# Fitting a minibinder to a Vibrio methyltransferase domain

The surface this binder covers has two parts: a helical stretch near the target's N-terminus, studded with aromatic side chains, and a neighboring hairpin of two strands and a short turn. The target is a methyltransferase type 12 domain-containing protein from Vibrio, and the binder is a 63-residue minibinder. All structures and binding effects described here come from a prediction model, with nothing measured at the bench.

Target sequence: MAYNWDEYAVEWEQATSITAFAHNAFQQLKAMIDLPGKHVLDFGCGTGLLTQYMATDAKDVVALDGSESMIEELDKKELINVEPVVDELTRGLVAQHPAFRKQFDLIVASSVCAYLPNRAEAMTVIHSLLNEGCAFIHWDWLAGDKTIAGGMSETQARKMMTQAGFHDVTVQHAFSIPDNGELRPVIIGVGYK

Starting binder: SSPAERELQRQYSEAAEILLEGLREEGDEEAARRVRELEAAGFTTEEQRAEFMKIFREFVARQ

Structure prediction before any mutation:
């Protein structure tokens, strides 16, 4: 039987990359944040890998993604303390949707910020949604200063958060995970309201 | 180990068993030995995972 090795390898690499990214992000998050009792926003949650890990400890999670198909997959997990929302993060959504009536104790964005068309606007909305003294944490693939999408430089990540009004901003190496058989670096950015 | 780590290790172990079958058919004893060593170690480090992925992609490239 002719096995489609190319197709298998592509699908397997994509699946393992997604799993490895979520695994490493959650391990770092647990080391930094005491999740019990916290109201959390998972901004750009995808199919909810990081959502489901946070949901075991957090008080509740709002899981936001612009993709209906991603949220449909998340819904299949049947996480009782998770509210899935299919939309873009805008001032209009925040003003109208009950999920955003309370501010959050933590907002995370895993592999999302590098792909946003209106990054600066999204960051100002994220800042407005945090309780005073609480953190926004993001993970993104490391890239050069001139990268437009798919990754962020440390300079771009720092500027993104400082321009939105976050303080005590740090950006540093988070972890490295396999991509095409080589370790590819990921950065973590942390900003406080 | 966490559920996330168990799933990642499962994903790599599954691919390792498939790759070992292909390597055996080619008679690539050196690559097969290395894949078995990585499998026995449990794919616990990102370096081990990257090494496995490189072996796998090199195999695929010559198919």
């Amino acid at each position: 039987m002719a096995y489609n090795w190319d197709e298998y390898a592509v699908e397997w690499e994509q699946a393992t990359s997604i799993t490895a990214f979520a695994h490493n992000a959650f391990q770092q998050l647990k080391a930094m944040i005491d999740l019990p009792g916290k109201h959390v926003l998972d901004f750009g949650c995808g199919t909810g890998l990081l959502t489901q890990y946070m949901a075991t400890d957090a008080k509740d999670v709002v899981a936001l993604d612009g993709s209906e198909s991603m949220i449909e997959e998340l819904d299949k997990k049947e996480l009782i303390n998770v509210e899935p929302v299919v939309d873009e993060l805008t001032r209009g959504l925040v003003a109208q949707h009950p999920a955003f009536r309370k501010q959050f104790d933590l907002i995370v964005a895993s592999s999302v910020c590098a792909y946003l068309p209106n990054r600066a606007e999204a960051m100002t909305v994220i800042h407005s949604l945090l309780n005073e003294g609480c953190a926004f944490i993001h993970w993104d693939w490391l890239a050069g200063d001139k990268t437009i999408a798919g990754g962020m430089s440390e300079t771009q990540a720092r500027k993104m958060m400082t321009q939105a009004g976050f303080h005590d901003v740090t950006v540093q190496h988070a972890f490295s995970i396999p991509d095409n058989g080589e370790l590819r670096p990921v950065i973590i950015g942390v900003g406080y309201k | 180990s966490s559920p996330a780590e168990r799933e990642l290790q499962r994903q790599y172990s599954e691919a390792a068993e498939i790759l070992l079958e292909g390597l055996r058919e080619e008679g690539d004893e050196e690559a097969a030995r290395r894949v078995r060593e990585l499998e026995a170690a449990g794919f616990t480090t990102e370096e081990q995972r990257a090494e496995f992925m490189k072996i796998f992609r090199e195999f695929v490239a010559r198919q």

The binder's first helix lies along the target's helical stretch, between Trp5 and His23. Its third helix spans the target's hairpin, around Pro178, and the rings of Trp5 and Trp12. Each mutant is built on the current lead, the best design so far, and compared with it. Substitutions are always in the binder, and they carry forward only if the mutant takes the lead.

## Around the target's His23 and aromatic rings

The first mutant changes Ala4 to Met and Glu46 to Leu. Ala4 rests against the target's His23 and Tyr53, while Glu46 hydrogen-bonds to its Asn24 and touches Ile177 and Pro178. With both in place, the binder is predicted to fall far short of the starting design. Met4 adds target Ala22, but Leu46 keeps only Pro178. Leucine's side chain cannot hydrogen-bond, which may be part of the cost.

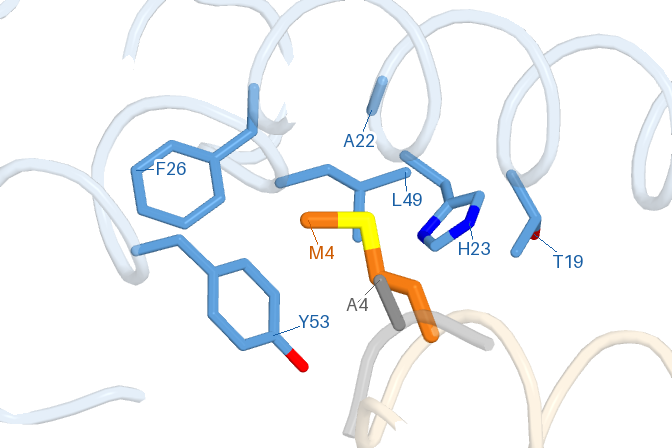
Ala4 to Met, with the old side chain gray, the new one orange, and target residues including Ala22, His23 and Tyr53 blue. The close-ups each come from a single predicted structure, whose polar contacts are dashed; the discussion ignores those that don't recur across predictions.

Next, Ala4 to Asp, at that same spot, joins Phe52 to Tyr, which alters a ring lying against target Trp12. Predicted affinity drops sharply. Asp4 gains hydrogen bonds to the target's His23 and Gln27, and Tyr52 still meets Trp12, but contacts with its Thr16, Asn180 and Leu183 lapse elsewhere. The new bonds may not repay the cost of stripping water from a charged group.

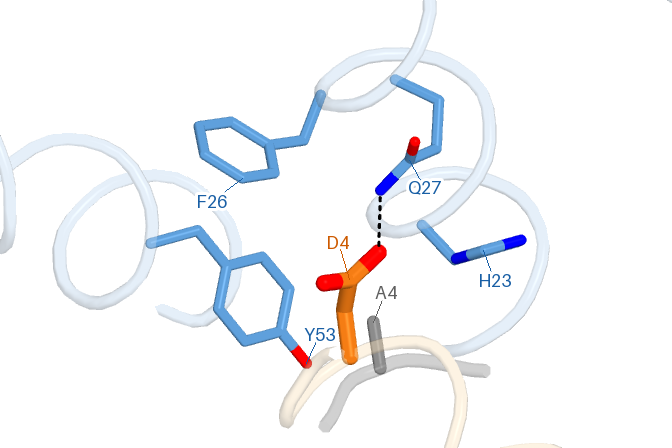
Ala4 to Asp beside target His23, Gln27 and Tyr53.

Glu7 to Asp shortens a side chain touching target Thr19, and Phe56 to Val removes a ring nestled among the target's Trp5, Tyr8, Ala9 and Trp12. This mutant is expected to bind far less avidly than the current lead. It cannot be reliably placed on the target. Valine is plausibly too small for that aromatic hollow, though Asp7 may contribute.

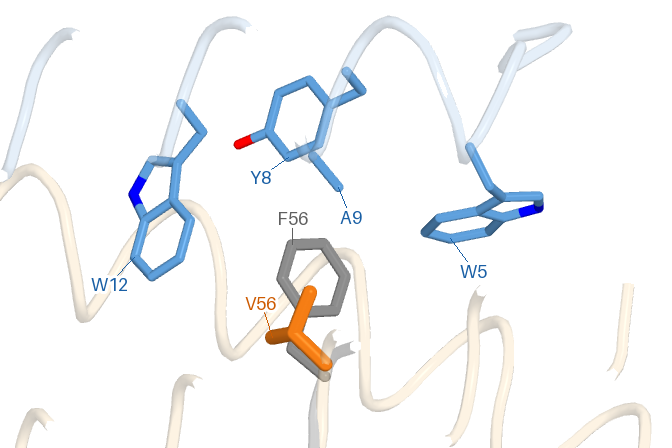
Phe56 to Val among target Trp5, Tyr8, Ala9 and Trp12.

Glu46 to Trp replaces the hydrogen-bond partner of target Asn24, while Gln63 to Met changes the binder's tail, which touches target Trp5. The prediction is that this pair binds worse. Trp46 reaches the target's Ala20 and keeps its old neighbors, and Met63 stays on Trp5. The bond to Asn24 is gone, and extra bulk apparently does not compensate.

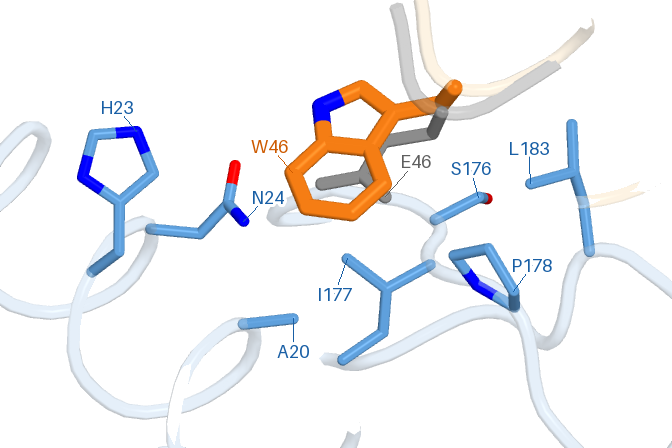
Glu46 to Trp near target Ala20, Asn24, Ile177 and Pro178.

## Between the target's tryptophans and its hairpin

Tyr12 to Ala strips away a ring that lies on the target's Trp12 and Thr16, and Glu46 to Leu again removes the acid beside its Asn24. So altered, the binder is predicted to underperform the current lead by a wide margin. No dependable binding position emerges. Leu46 allowed one earlier, so suspicion falls on the missing ring, although it is not tested alone.

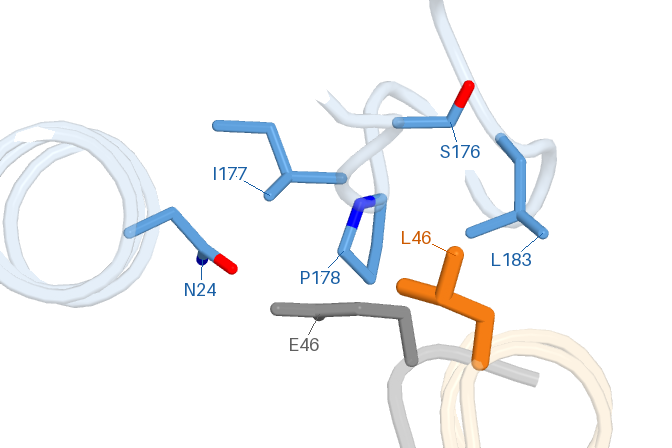
Glu46 to Leu, overlaid on the earlier design's pose, near target Asn24, Ile177 and Pro178.

Ala50 to Ser comes with Val60 to Phe. Ala50 sits on the target's Pro178 and Leu183, and Val60 on its Trp5 and Asp6. Computed affinity falls steeply. Ser50 adds a hydrogen bond to the backbone of target Gly181, and Phe60 meets the target's Trp5 and Ala9. Meanwhile binder Phe56 loses touch with Trp5, perhaps crowded by the new ring one helical turn away.

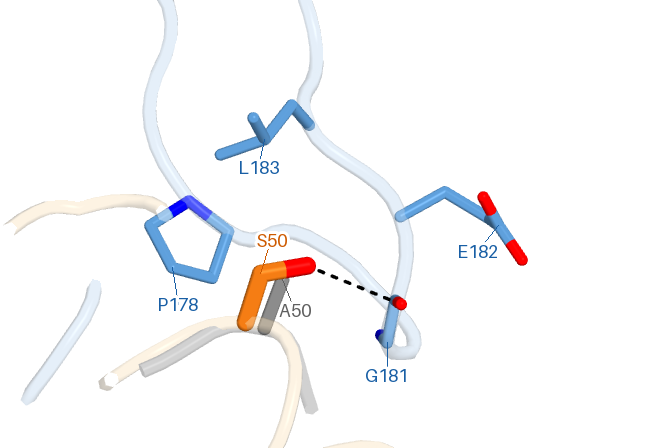
Ala50 to Ser against target Pro178, Gly181, Glu182 and Leu183.

Tyr12 to His and Phe59 to Tyr each swap one ring for another, the former against the target's Trp12 and Thr16, the latter against its Trp5. The mutant is expected to bind much more weakly than the current lead. Its placement is uncertain, leaving no contacts to interpret. Both new rings are more polar, so aromatic character alone may be insufficient.

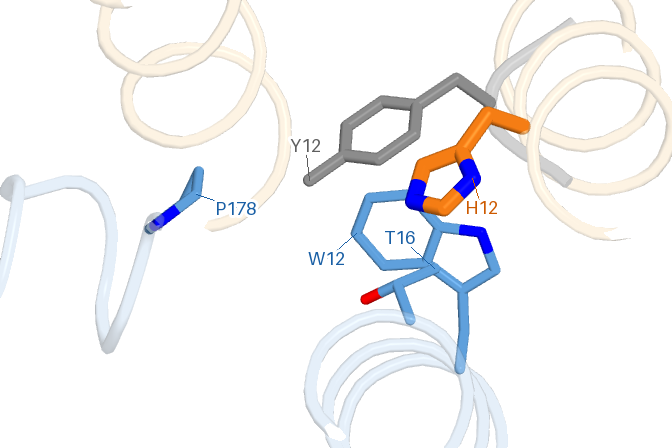
Tyr12 to His, overlaid on the earlier design's pose, with target Trp12, Thr16 and Pro178.

Gln11 to Glu is paired with Ala50 to Leu. Gln11 touches the target's Thr16, hydrogen-bonds to Thr19 and shares a backbone hydrogen bond with Trp12; Ala50 faces its Pro178 and Leu183. Modelled binding improves, and this mutant becomes the current lead. Glu11 preserves the glutamine's contacts, while Leu50 extends to target Gly181 and Glu182. Fuller coverage of the hairpin is a plausible reason, even though binder Glu47 and Met53 each give up some contact there, but the two substitutions cannot be separated.

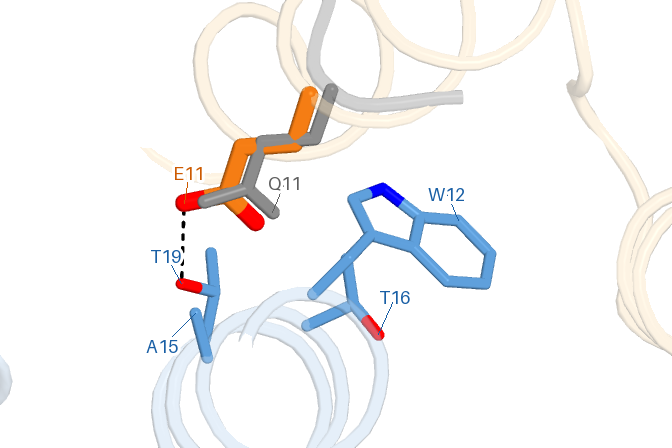
Gln11 to Glu beside target Trp12, Ala15, Thr16 and Thr19.

## Along the binder's first helix

Glu7 to Gln and Leu8 to Met alter adjacent residues. In the current lead, Glu7 touches target Thr19 and hydrogen-bonds to Tyr53, while Leu8 lies across the target's Thr16, Thr19 and Ala20. With these substitutions, the binder is predicted to trail far behind. Gln7 loses the hydrogen bond, and Met8 trades target Thr16 for His23. Either shift could loosen the helix's fit.

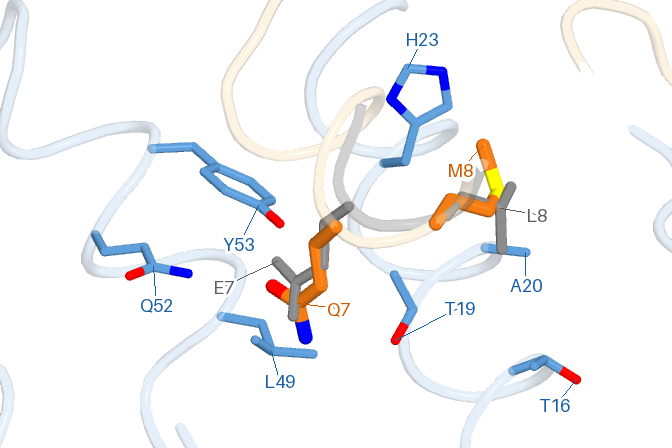
Leu8 to Met and Glu7 to Gln near target Thr16, Thr19, His23 and Tyr53.

Ser2 to Asn changes a residue that only grazes the target's His23 and Gln27, and Ala4 to His enlarges one against its His23 and Tyr53. Predicted affinity decreases. Asn2 remains peripheral, while His4 keeps target Tyr53 but leaves His23 for Phe26. Alongside the Met and Asp mutants, this hints that position 4 suits a small side chain.

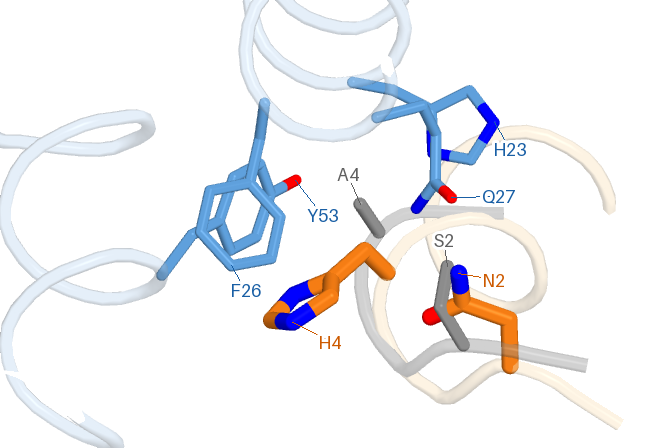
Ala4 to His and Ser2 to Asn near target His23, Phe26, Gln27 and Tyr53.

Glu5 to Thr shortens a neighbor of target His23, and Tyr12 to Met puts a flexible chain where a ring meets the target's Trp12 and Thr16. This mutant is expected to hold on far less tightly than the current lead. The model finds no trustworthy arrangement. Methionine may lack the flat face this spot needs, and threonine is also a poor helix former.

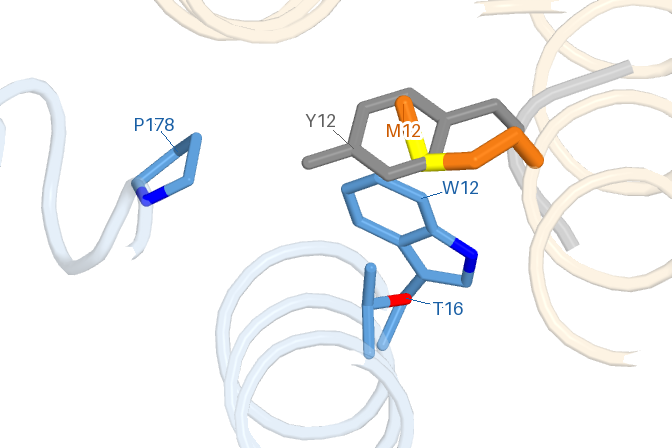
Tyr12 to Met with target Trp12, Thr16 and Pro178.

## Across both contact helices

Glu7 to His revisits the contact with target Thr19 and Tyr53, while Leu50 to Asn replaces the side chain spread over the hairpin. The prediction is much worse binding. His7 retains both interactions, hydrogen bond included, but Asn50 has no lasting contact, and binder Glu46 slips off target Ile177 and Pro178. A polar amide seems a poor stand-in for leucine on this surface.

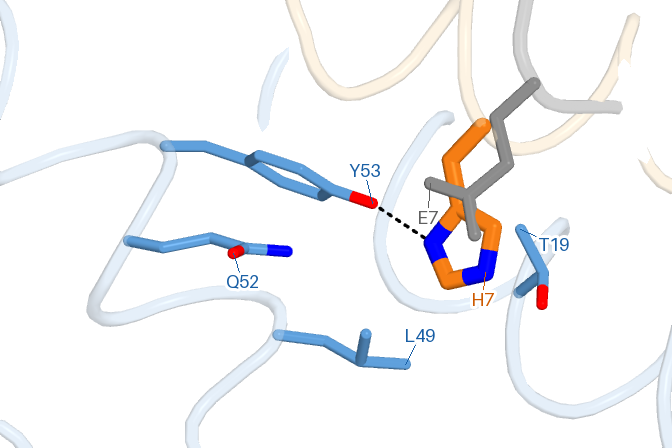
Glu7 to His near target Thr19, Gln52 and Tyr53.

Ala15 to Leu enlarges a binder residue touching target Trp12, and Phe59 to Met removes a ring from target Trp5. The resulting binder is predicted to greatly underperform the current lead. Where it would sit is unclear. Leucine could overfill a tight space, or methionine could cover the tryptophan less well.

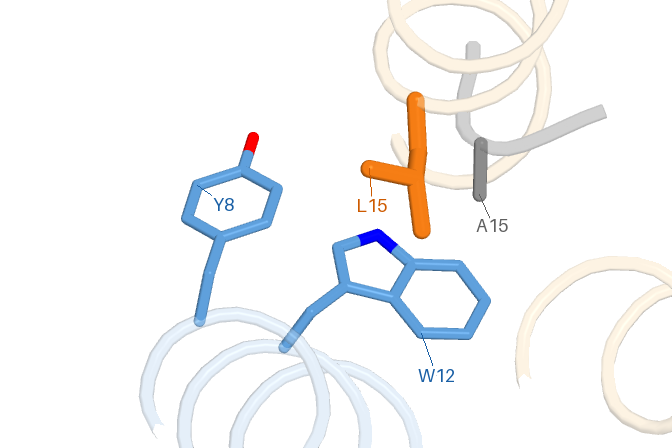
Binder Ala15 to Leu beside target Tyr8 and Trp12.

Glu46 to Tyr changes the residue linking target Asn24 to the hairpin, and Phe56 to Ile changes the occupant of the hollow between target Trp5 and Trp12. Computed affinity plunges, and no convincing complex forms. Like valine before it, isoleucine is hydrophobic but branched near the backbone, and may be unable to mimic a broad ring. Tyr46 could share the blame.

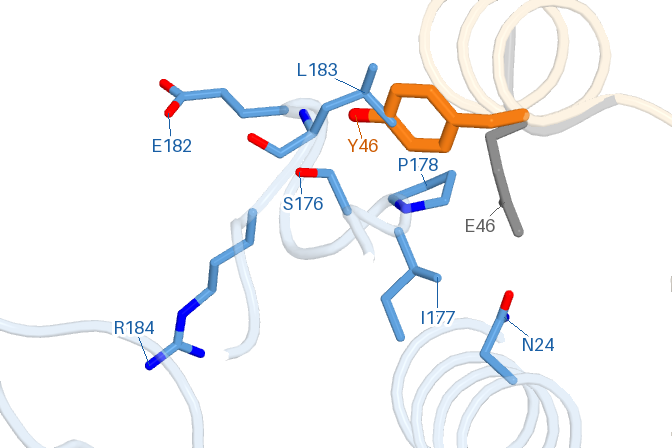
Glu46 to Tyr, overlaid on the earlier design's pose, near target Asn24, Ile177, Pro178 and Leu183.

Tyr12 to Asp replaces the ring on target Trp12 and Thr16, and Glu47 to Leu changes a residue that just brushes target Leu183. The mutant is expected to bind far less avidly than the current lead. As with Ala, His and Met at position 12, its placement is unresolved. Each came with a different second substitution, so losing tyrosine is the likely common cause.

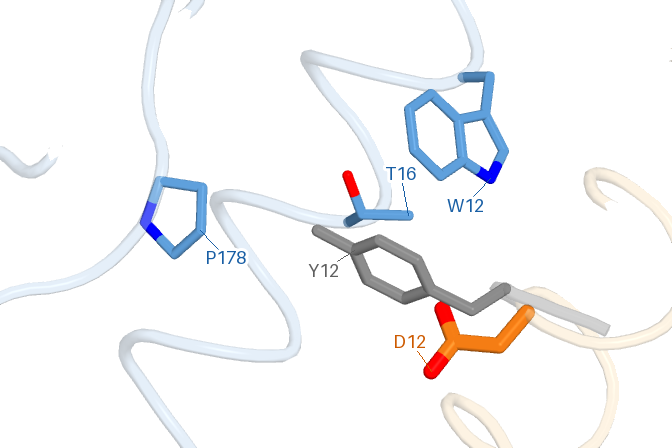
Tyr12 to Asp, overlaid on the earlier design's pose, with target Trp12, Thr16 and Pro178.

Glu46 to Lys reverses the charge beside the target's Asn24, Ile177 and Pro178, and Glu47 to Gln neutralizes the one near its Leu183. Modelled binding is worse, and the binder settles in a different position. Lys46 now hydrogen-bonds to the backbone of target Leu79 and Val82 and touches Pro84, while Gln47 bonds to target Asp75. The original acids may help favor the original site.

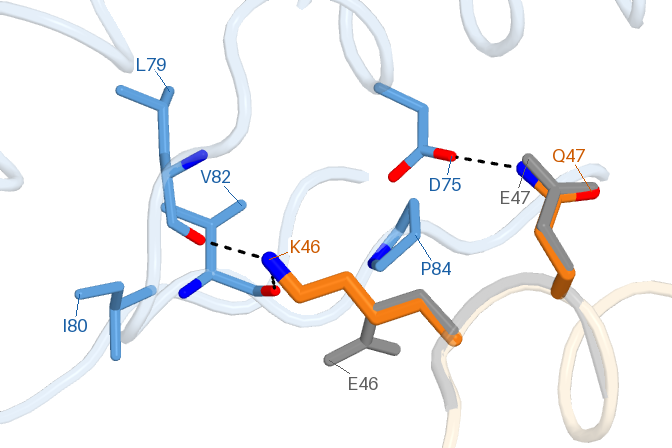
Glu46 to Lys and Glu47 to Gln, with the old binder overlaid on the new pose, near target Asp75, Leu79, Val82 and Pro84.

## Beside the target's Thr16

Glu11 to Leu comes with Ile18 to Gln. Glu11 lies against the target's Thr16 and hydrogen-bonds to Thr19, while Ile18 touches its Tyr3, Trp5 and Tyr8. With both in place, the binder is predicted to outperform the current lead, and it takes over. Leu11 gives up target Thr19 but gains target Ala15, keeping Thr16 and the backbone bond with Trp12. Gln18 stays on the target's Trp5 and Tyr8. Nonpolar packing at position 11 may outweigh an exposed hydrogen bond, though Gln18 could also be responsible.

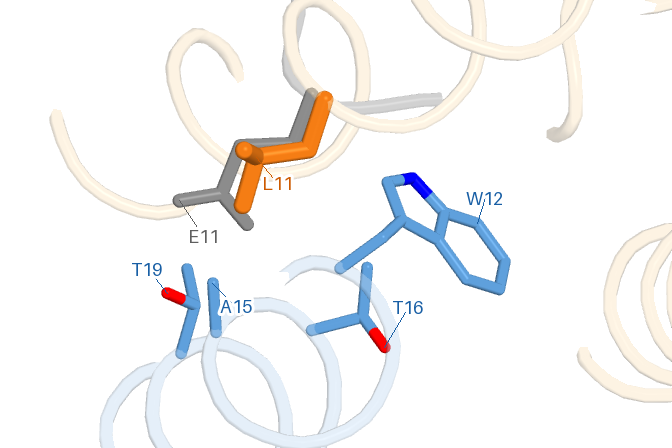
Glu11 to Leu beside target Trp12, Ala15, Thr16 and Thr19.

Leu11 to Val and Leu50 to Ala trim the leucines covering the target's Ala15 and Thr16 and its hairpin, respectively. The prediction is far weaker binding. Val11 no longer reaches target Ala15, and Ala50 touches only Pro178. Binder Glu7, Leu8 and Gln18 also lose contacts, despite gains around target His23. Side-chain reach seems to matter at one or both positions.

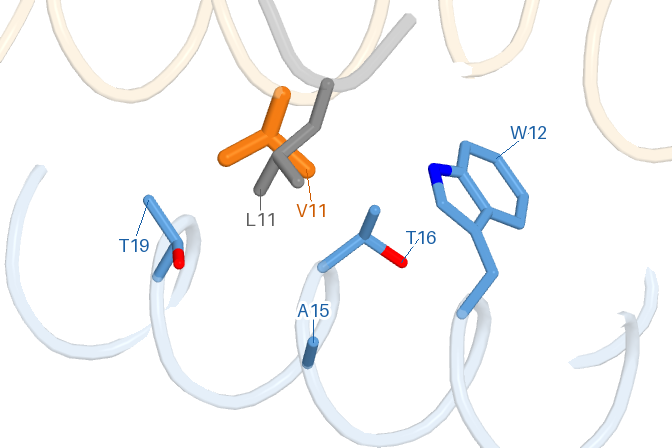
Leu11 to Val beside target Trp12, Ala15, Thr16 and Thr19.

## The whole interface

The best design overall carries Gln11 to Leu (by way of Glu), Ile18 to Gln and Ala50 to Leu. It is predicted to bind far better than the starting design, with a confidently modelled interface.

Final binder: SSPAERELQRLYSEAAEQLLEGLREEGDEEAARRVRELEAAGFTTEEQRLEFMKIFREFVARQ

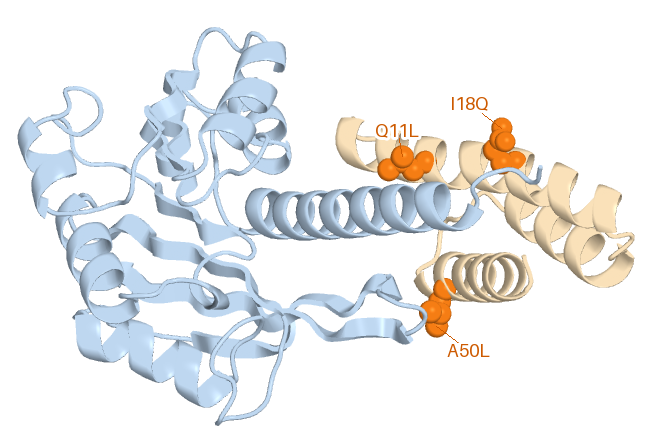
The final complex, with the target pale blue, the binder pale orange and side chains that differ from the start as orange spheres.

What does this target want? Every mutant changes two residues, so preferences at single positions remain inferences. The predictions favor an aromatic core, with binder Tyr12, Phe52, Phe56 and Phe59 gathered around the target's Trp5 and Trp12. They also favor leucine's nonpolar reach, at binder positions 8 and 11 along the target's helix and at position 50 across its hairpin, next to binder Met53.

Around that core, the favored binder keeps small alanines at 4 and 15, a compact Val60 and glutamates at 7 and 46, and it accepts a polar Gln18. Its Arg57, never varied, forms a salt bridge with target Glu13.

The predictions argue against replacing the core rings with smaller or more polar groups, enlarging the snug positions, or putting a short polar residue on the hairpin. They also give no reason to chase a new hydrogen bond at the expense of the packing around it.